# Substitutions in a minibinder for a bacterial DUF177 domain-containing protein

Target, a DUF177 domain-containing protein: MSIIVSEIPPEGLSIDCTRDESWFKSRAPQETARRFHVYEILFHCRADRAGQRVSLRGNVAVHCSTACTRCLELFSLSLRGDFFYAMTPSQAGYEQDSDTELAEGDLETGIYRDDLIELEPIILEQVLLQFPISAVCSENCKGLCPVCGQNLNKGDCGHTTEETKNSPFTVLKNFKVAKKGS

Starting minibinder: SRRARRMLRELRAETSAYRRANPGATRRDVLDHAYRAFLQARAQNPGLSRRSLEEVLRALMRFVRRN

All structures and binding outcomes here are computed, not measured.

## D32N/A59L

Problem: How does the starting design fare with D32N/A59L, in its second and third helices?

Solution: The candidate is less likely to bind, by the model, and is dropped. Binder Asp32 hydrogen-bonds to the backbone of target Gln30 and Glu31. Asn32 removes a like charge near Glu31 but loses those bonds, which may outweigh binder Leu59's new packing against target Leu102.

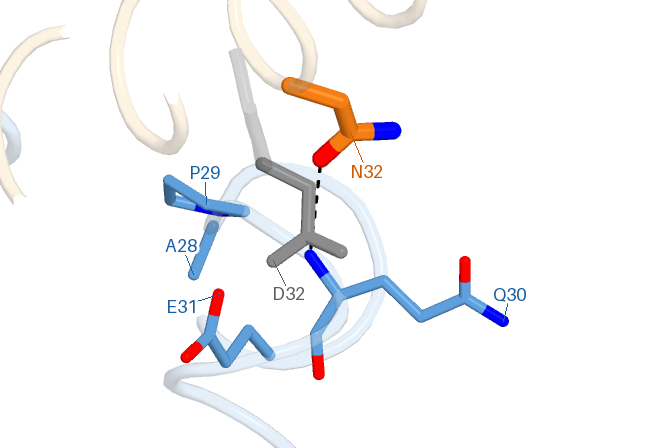
D32N beside target Ala28, Pro29, Gln30 and Glu31, with the old side chain gray, the new one orange and target residues blue. Throughout, dashed lines are the polar contacts of just the one model drawn; the text goes by what most predictions agree on, which may be fewer bonds.

## Y35M/R65K

Problem: What follows from Y35M in helix 2 and R65K in helix 3?

Solution: The model rates binding less likely and finds no reliable placement. Binder Tyr35 lies against target Pro29, Thr32 and Leu128 and hydrogen-bonds to the Leu128 backbone. Methionine lacks its ring and hydroxyl, though changing binder Arg65, which rests on target Pro121, may also matter.

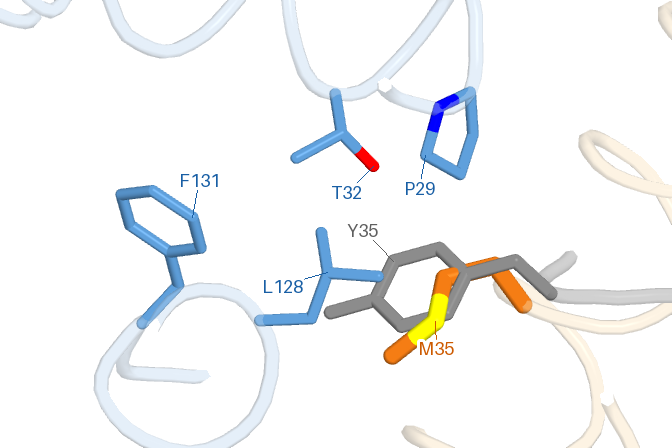
Y35M with target Pro29, Thr32, Leu128 and Phe131.

## S1M/R58W

Problem: Does S1M/R58W, at the N-terminus and in helix 3, help?

Solution: Binding becomes far less likely in the model, with no dependable pose. Binder Ser1 only grazes the target, whereas Arg58 lies along target Tyr85 and Glu125. A rigid indole replacing that flexible, positive side chain is the likelier cause.

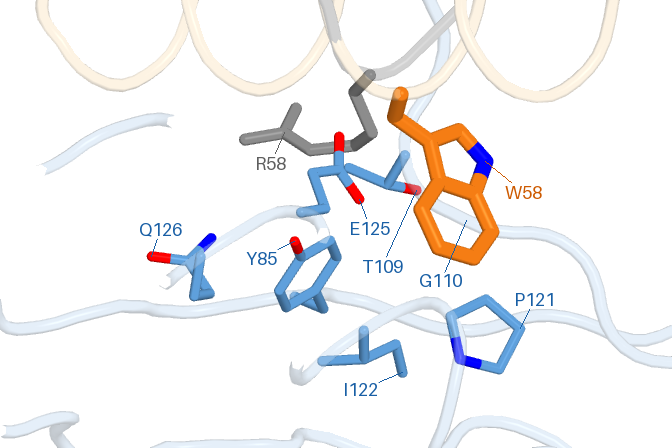
R58W with target Tyr85, Pro121, Glu125 and their neighbours.

## R28Q/Y35N

Problem: What happens when helix 2 takes R28Q/Y35N?

Solution: This candidate is predicted to be less likely to bind. Binder Gln28 keeps arginine's hydrogen bond to the target's Ala28 backbone but loses the one to Lys25. Binder Asn35 bonds to target Thr32 yet gives up Leu128, as does binder Met61. The shorter side chains seem to leave that leucine poorly covered.

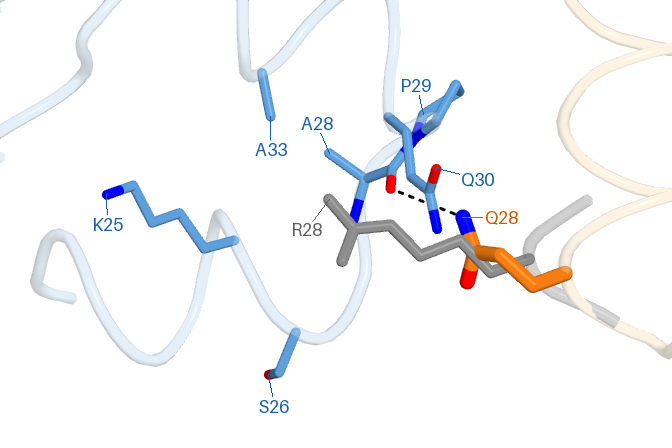
R28Q with target Lys25, Ser26, Ala28, Pro29 and Gln30.

## D32P/E55Q

Problem: How does D32P/E55Q, in helices 2 and 3, compare?

Solution: By the model, it is much less likely to bind, and its position is uncertain. Both substitutions remove an acid near a target glutamate: binder Asp32 near Glu31, and binder Glu55 near Glu108. Proline, however, cannot donate a backbone hydrogen bond and may distort helix 2, masking any benefit.

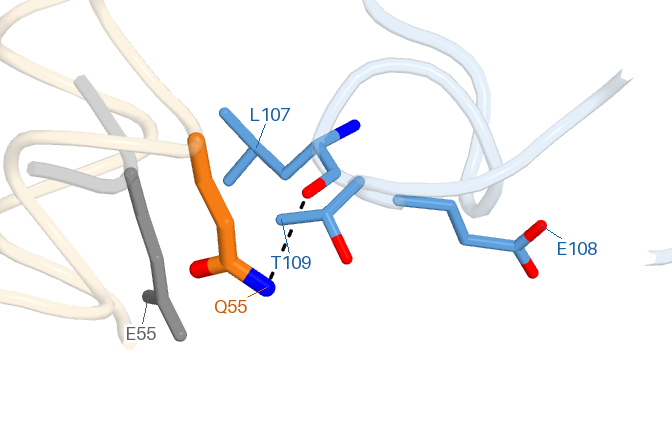
E55Q with target Leu107, Glu108 and Thr109.

## V56I/A59F

Problem: What do the larger side chains of V56I/A59F do in helix 3?

Solution: The modelled likelihood of binding is about unchanged, so the starting design remains the current lead. Binder Phe59 packs against target Leu102 and Leu107, where alanine only brushed Asp106. Binder Ile56 loses valine's faint touch on Leu107. The contacts do not explain why the added packing brings no gain.

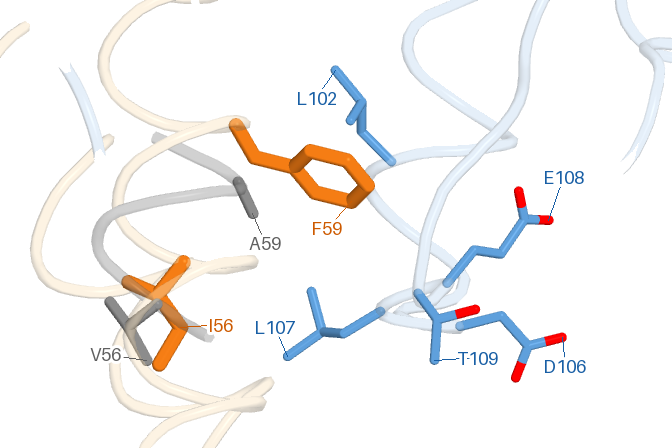
V56I/A59F with target Leu102, Asp106, Leu107, Glu108 and Thr109.

## A59L/M61Q

Problem: What is the effect of A59L/M61Q in helix 3?

Solution: The candidate is far less likely to bind, by the model, which cannot place it reliably. Binder Met61 sits against Leu124, Glu125 and Leu128 on a target helix, a largely greasy surface that may suit glutamine poorly. Binder Leu59, also present in an earlier losing candidate, could share responsibility.

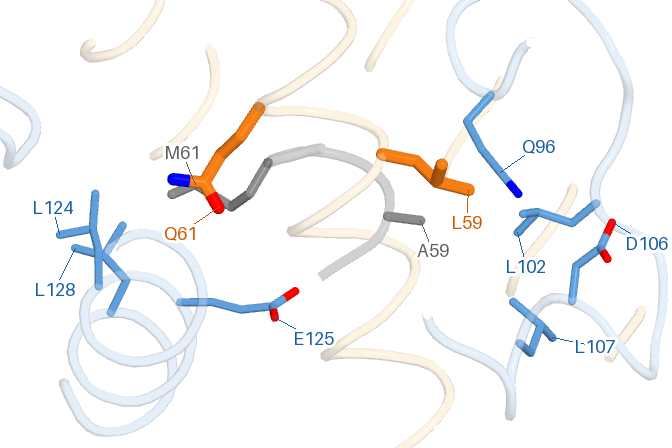
A59L/M61Q with target Leu102, Leu107, Leu124, Glu125 and Leu128.

## Y35S/E55N

Problem: How do the smaller polar residues of Y35S/E55N fare?

Solution: Predicted binding is much less likely, and no trustworthy pose emerges. Serine is probably too short to span target Pro29 and Leu128 as binder Tyr35 does. Binder Asn55 sheds a negative charge but offers little nonpolar surface to target Leu107.

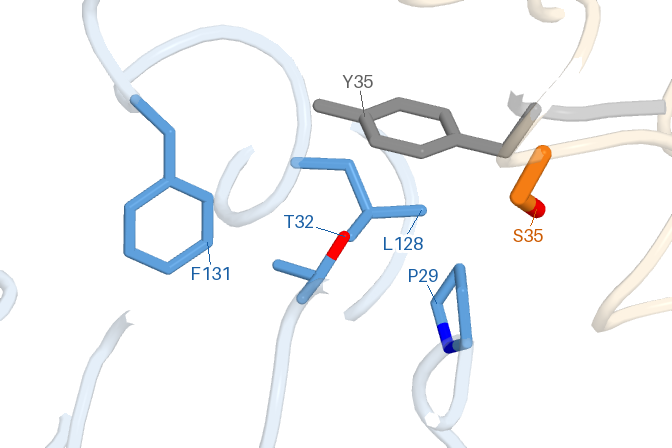
Y35S with target Pro29, Thr32, Leu128 and Phe131.

## E55L

Problem: What does E55L do alone in helix 3?

Solution: It makes the design far more likely to bind, by the model, and this candidate becomes the current lead. Binder Glu55 placed a negative charge against target Leu107 and close to Glu108. Leucine packs against both, plausibly replacing repulsion with hydrophobic contact. Nearby, binder Glu54 gains a hydrogen bond to target Gln126, and binder Arg58 to the backbone of target Phe84.

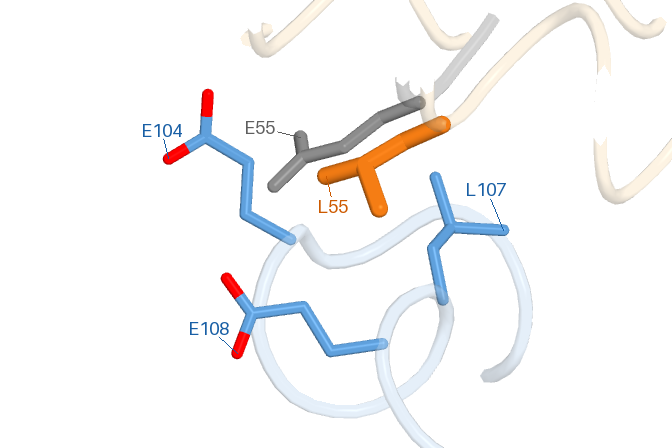
E55L with target Glu104, Leu107 and Glu108.

## R28Y/L55D

Problem: How does the current lead respond to R28Y/L55D?

Solution: The model finds it far less likely to bind and gives no firm pose. Binder Asp55 restores an acid where leucine met target Leu107 and Glu108, probably reviving the repulsion. Tyrosine also removes the guanidinium of binder Arg28, which bonds to the target backbone at Lys25, Ser26 and Ala28. This pair cannot separate the effects.

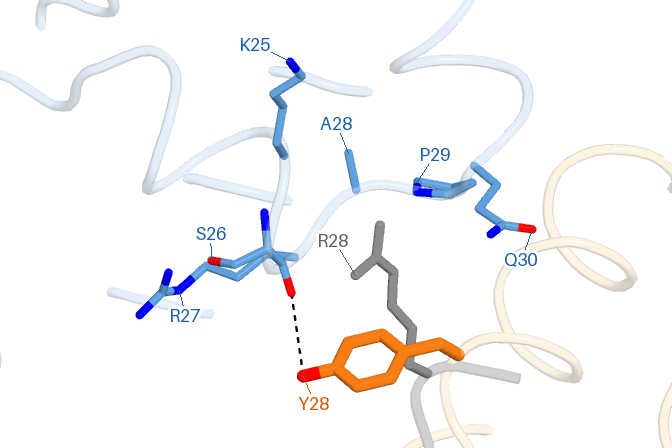
R28Y with target Lys25 through Gln30.

## D32S/S52Q

Problem: What comes of D32S in helix 2 with S52Q in helix 3?

Solution: The candidate is more likely to bind, by the model, and both substitutions carry forward. Binder Ser32 retains aspartate's packing on target Pro29 and its bond to the Gln30 backbone, without a negative charge. Binder Asp29 also gains a hydrogen bond to target Gln30. Binder position 52 makes no lasting contact before or after, so serine is the likelier contributor, though it is not tested alone.

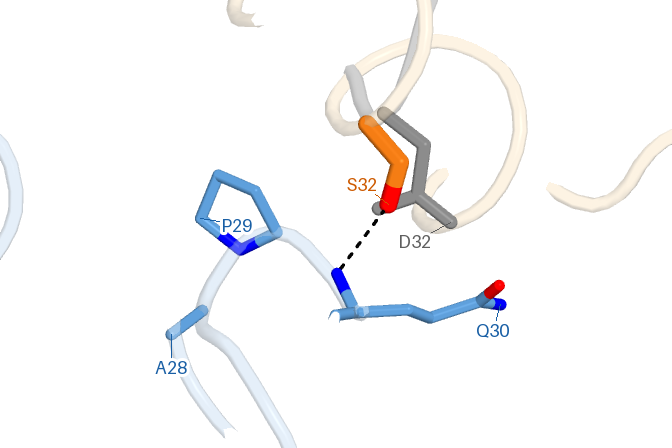
D32S with target Ala28, Pro29 and Gln30.

## S1Q/L55H

Problem: Is S1Q/L55H an improvement on the current lead?

Solution: No, the model makes binding far less likely. Binder His55 still meets target Leu107 but loses Glu108, and the bonds from binder Glu54 to target Gln126 and binder Arg58 to target Phe84 disappear. Binder Gln1 loses only a glancing contact, so the polar ring at 55 is the main suspect.

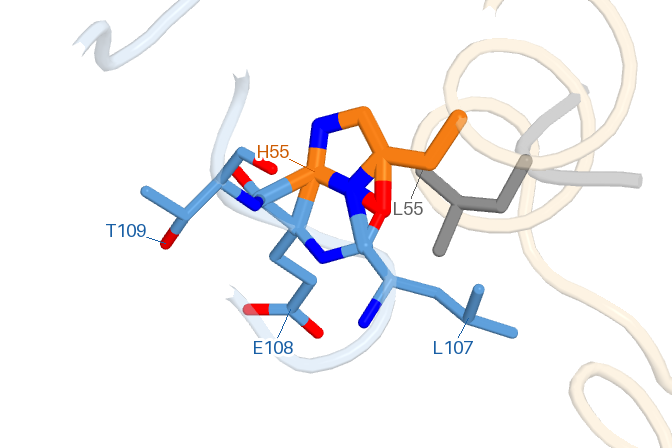
L55H with target Leu107, Glu108 and Thr109.

## E54Q/L57F

Problem: How does helix 3 fare with E54Q/L57F?

Solution: Binding is more likely in the model, making this the current lead. Binder Gln54 keeps its contacts with target Gln126 and Leu129 and adds a hydrogen bond to the backbone of Asp82, on a target strand. Binder Phe57 extends leucine's contact with Leu129 to Glu125 and Leu128. Although the bonds to target Gln30 lapse, a neutral amide and a broader hydrophobic face plausibly compensate. Neither substitution can be credited alone.

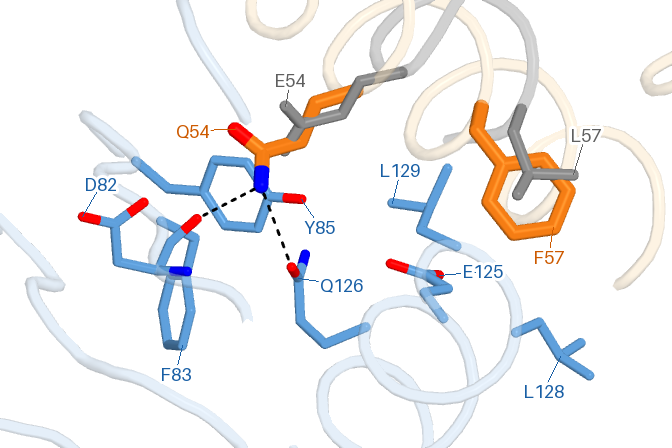
E54Q/L57F with target Asp82, Tyr85, Glu125, Gln126, Leu128 and Leu129.

## R28Y

Problem: What does R28Y do by itself in helix 2?

Solution: The candidate is about as likely to bind, by the model, and is not kept. Binder Tyr28 loses arginine's bonds to the target backbone at Lys25 and Ala28 and only skims Arg27, while binder Arg5 gains packing on target Leu102 and Gly105. Those bonds appear dispensable here, which points to L55D as the trouble in R28Y/L55D.

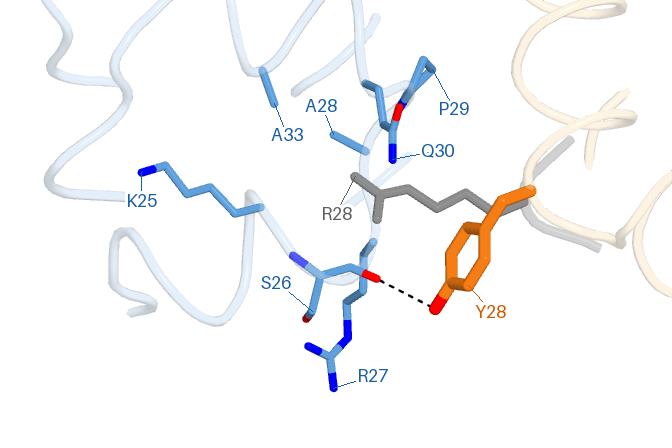
R28Y with target Lys25 through Gln30 and Ala33.

## Y35L/F57R

Problem: What happens when Y35L/F57R replaces aromatics in helices 2 and 3?

Solution: The model judges binding far less likely and cannot settle on a pose. Binder Leu35 cannot make tyrosine's side-chain bond to the target's Leu128 backbone. Binder Arg57 might pair with target Glu125, but it puts a charge where phenylalanine covered Leu128 and Leu129. Either could be damaging.

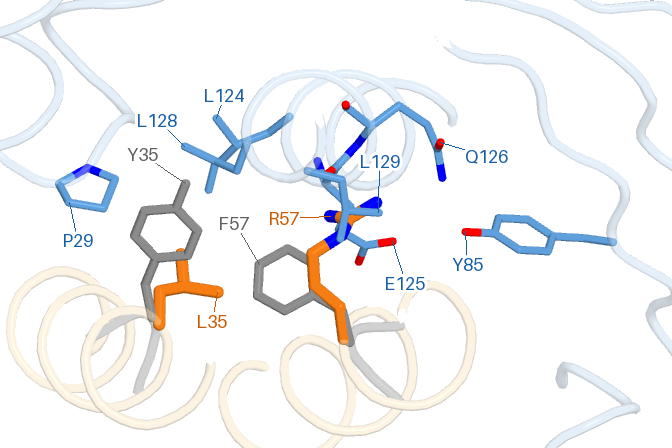
Y35L/F57R laid onto the earlier design's pose, with target Pro29, Tyr85, Glu125, Leu128 and Leu129.

## Q44R/R50G

Problem: Does Q44R/R50G, in helices 2 and 3, change the picture?

Solution: The predicted chance of binding stays about level, and the current lead stands. Binder position 44 has no steady target contact with either residue. Binder Gly50 loses arginine's hydrogen bond to the target's Asp82 backbone, suggesting that this bond contributes little.

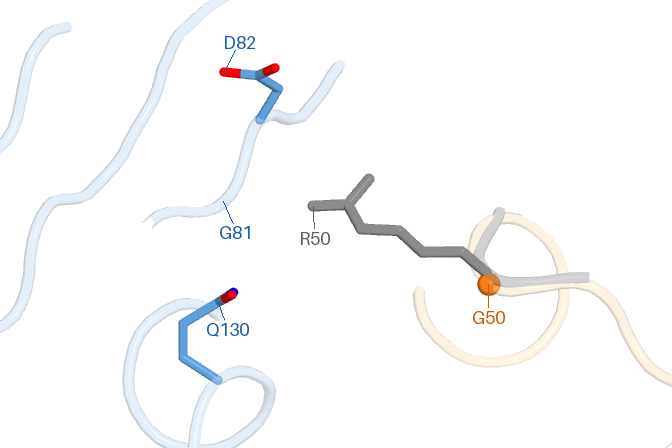
R50G with target Gly81, Asp82 and Gln130.

## R9H/M61K

Problem: What results from R9H in helix 1 and M61K in helix 3?

Solution: This candidate is much less likely to bind, by the model. Binder position 9 stays off the target, while Lys61 turns methionine's packing on target Glu125 into a salt bridge. The binder shifts, however: its Leu31 and Tyr35 leave target Pro29, and helix 2 picks up Ile133. The new charge pair seems to come at the expense of the original fit.

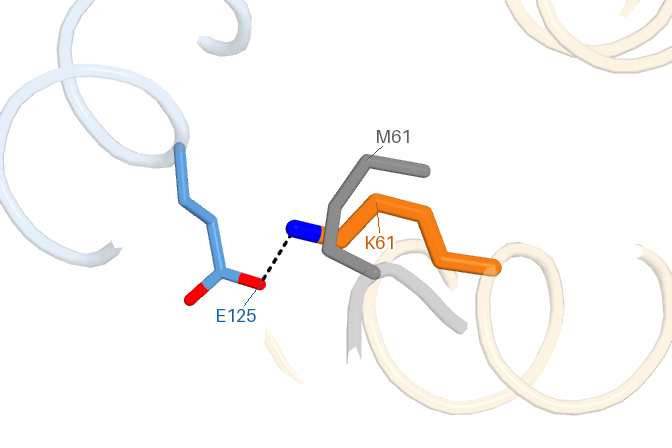
M61K with target Glu125.

## L31I/F57W

Problem: How does L31I/F57W, in helices 2 and 3, compare with the current lead?

Solution: By the model, it is less likely to bind and is set aside. Binder Trp57 keeps phenylalanine's partners and adds a bond to the target's Glu125 backbone. Yet binder Ile31 loses target Pro29, and binder Arg51 and Leu55 lose packing on target Phe84 and Tyr85, respectively. The indole may be too bulky, or the branched isoleucine may fit poorly.

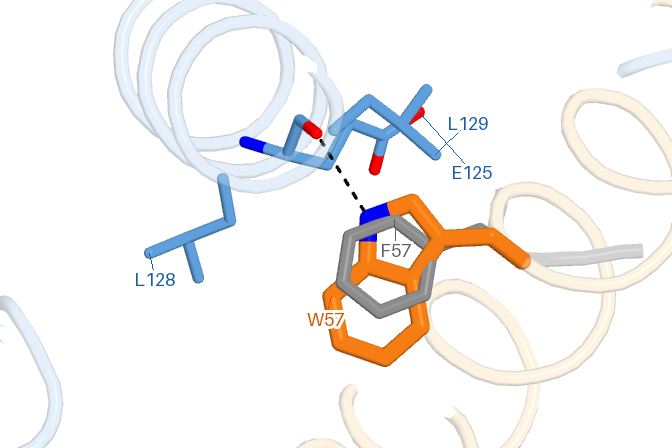
F57W with target Glu125, Leu128 and Leu129.

## The best design

The best design carries D32S/S52Q/E54Q/E55L/L57F. By the model, it is far more likely to bind than the starting design, and its interface is predicted with confidence.

Final sequence: SRRARRMLRELRAETSAYRRANPGATRRDVLSHAYRAFLQARAQNPGLSRRQLQLVFRALMRFVRRN

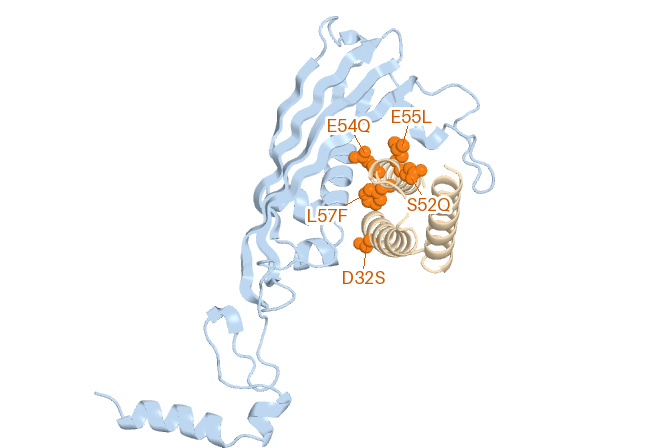
The final complex, with the target pale blue, the binder pale orange and side chains that differ from the start as orange spheres.

## What this target wants from a binder

The predictions favor a hydrophobic face on binder helix 3. The clearest preference is leucine at 55, against target Tyr85, Leu107 and Glu108. Phenylalanine at 57 covers target Glu125, Leu128 and Leu129, alongside a neutral Gln54 bonding to Asp82 and Gln126. Binder Arg58 on target Tyr85 and Met61 on target Glu125 appear worth keeping.

On helix 2, the predictions favor Tyr35, whose ring and hydroxyl suit target Pro29 and Leu128, with Leu31 and a small, neutral Ser32 against Pro29. Binder Arg5, Arg36, Arg51 and Arg65 form salt bridges with target Glu104, Glu31, Glu108 and Glu125, respectively, while Arg28 and Arg50 seem replaceable.

The predictions disfavor acidic or polar residues at binder position 55, proline at 32, other residues tried at 35, tryptophan at 58, arginine or tryptophan at 57, and glutamine or lysine at 61. Most of this evidence comes from paired substitutions, so individual effects remain inferences. An added salt bridge or hydrogen bond is not predicted to pay when the surrounding packing is lost.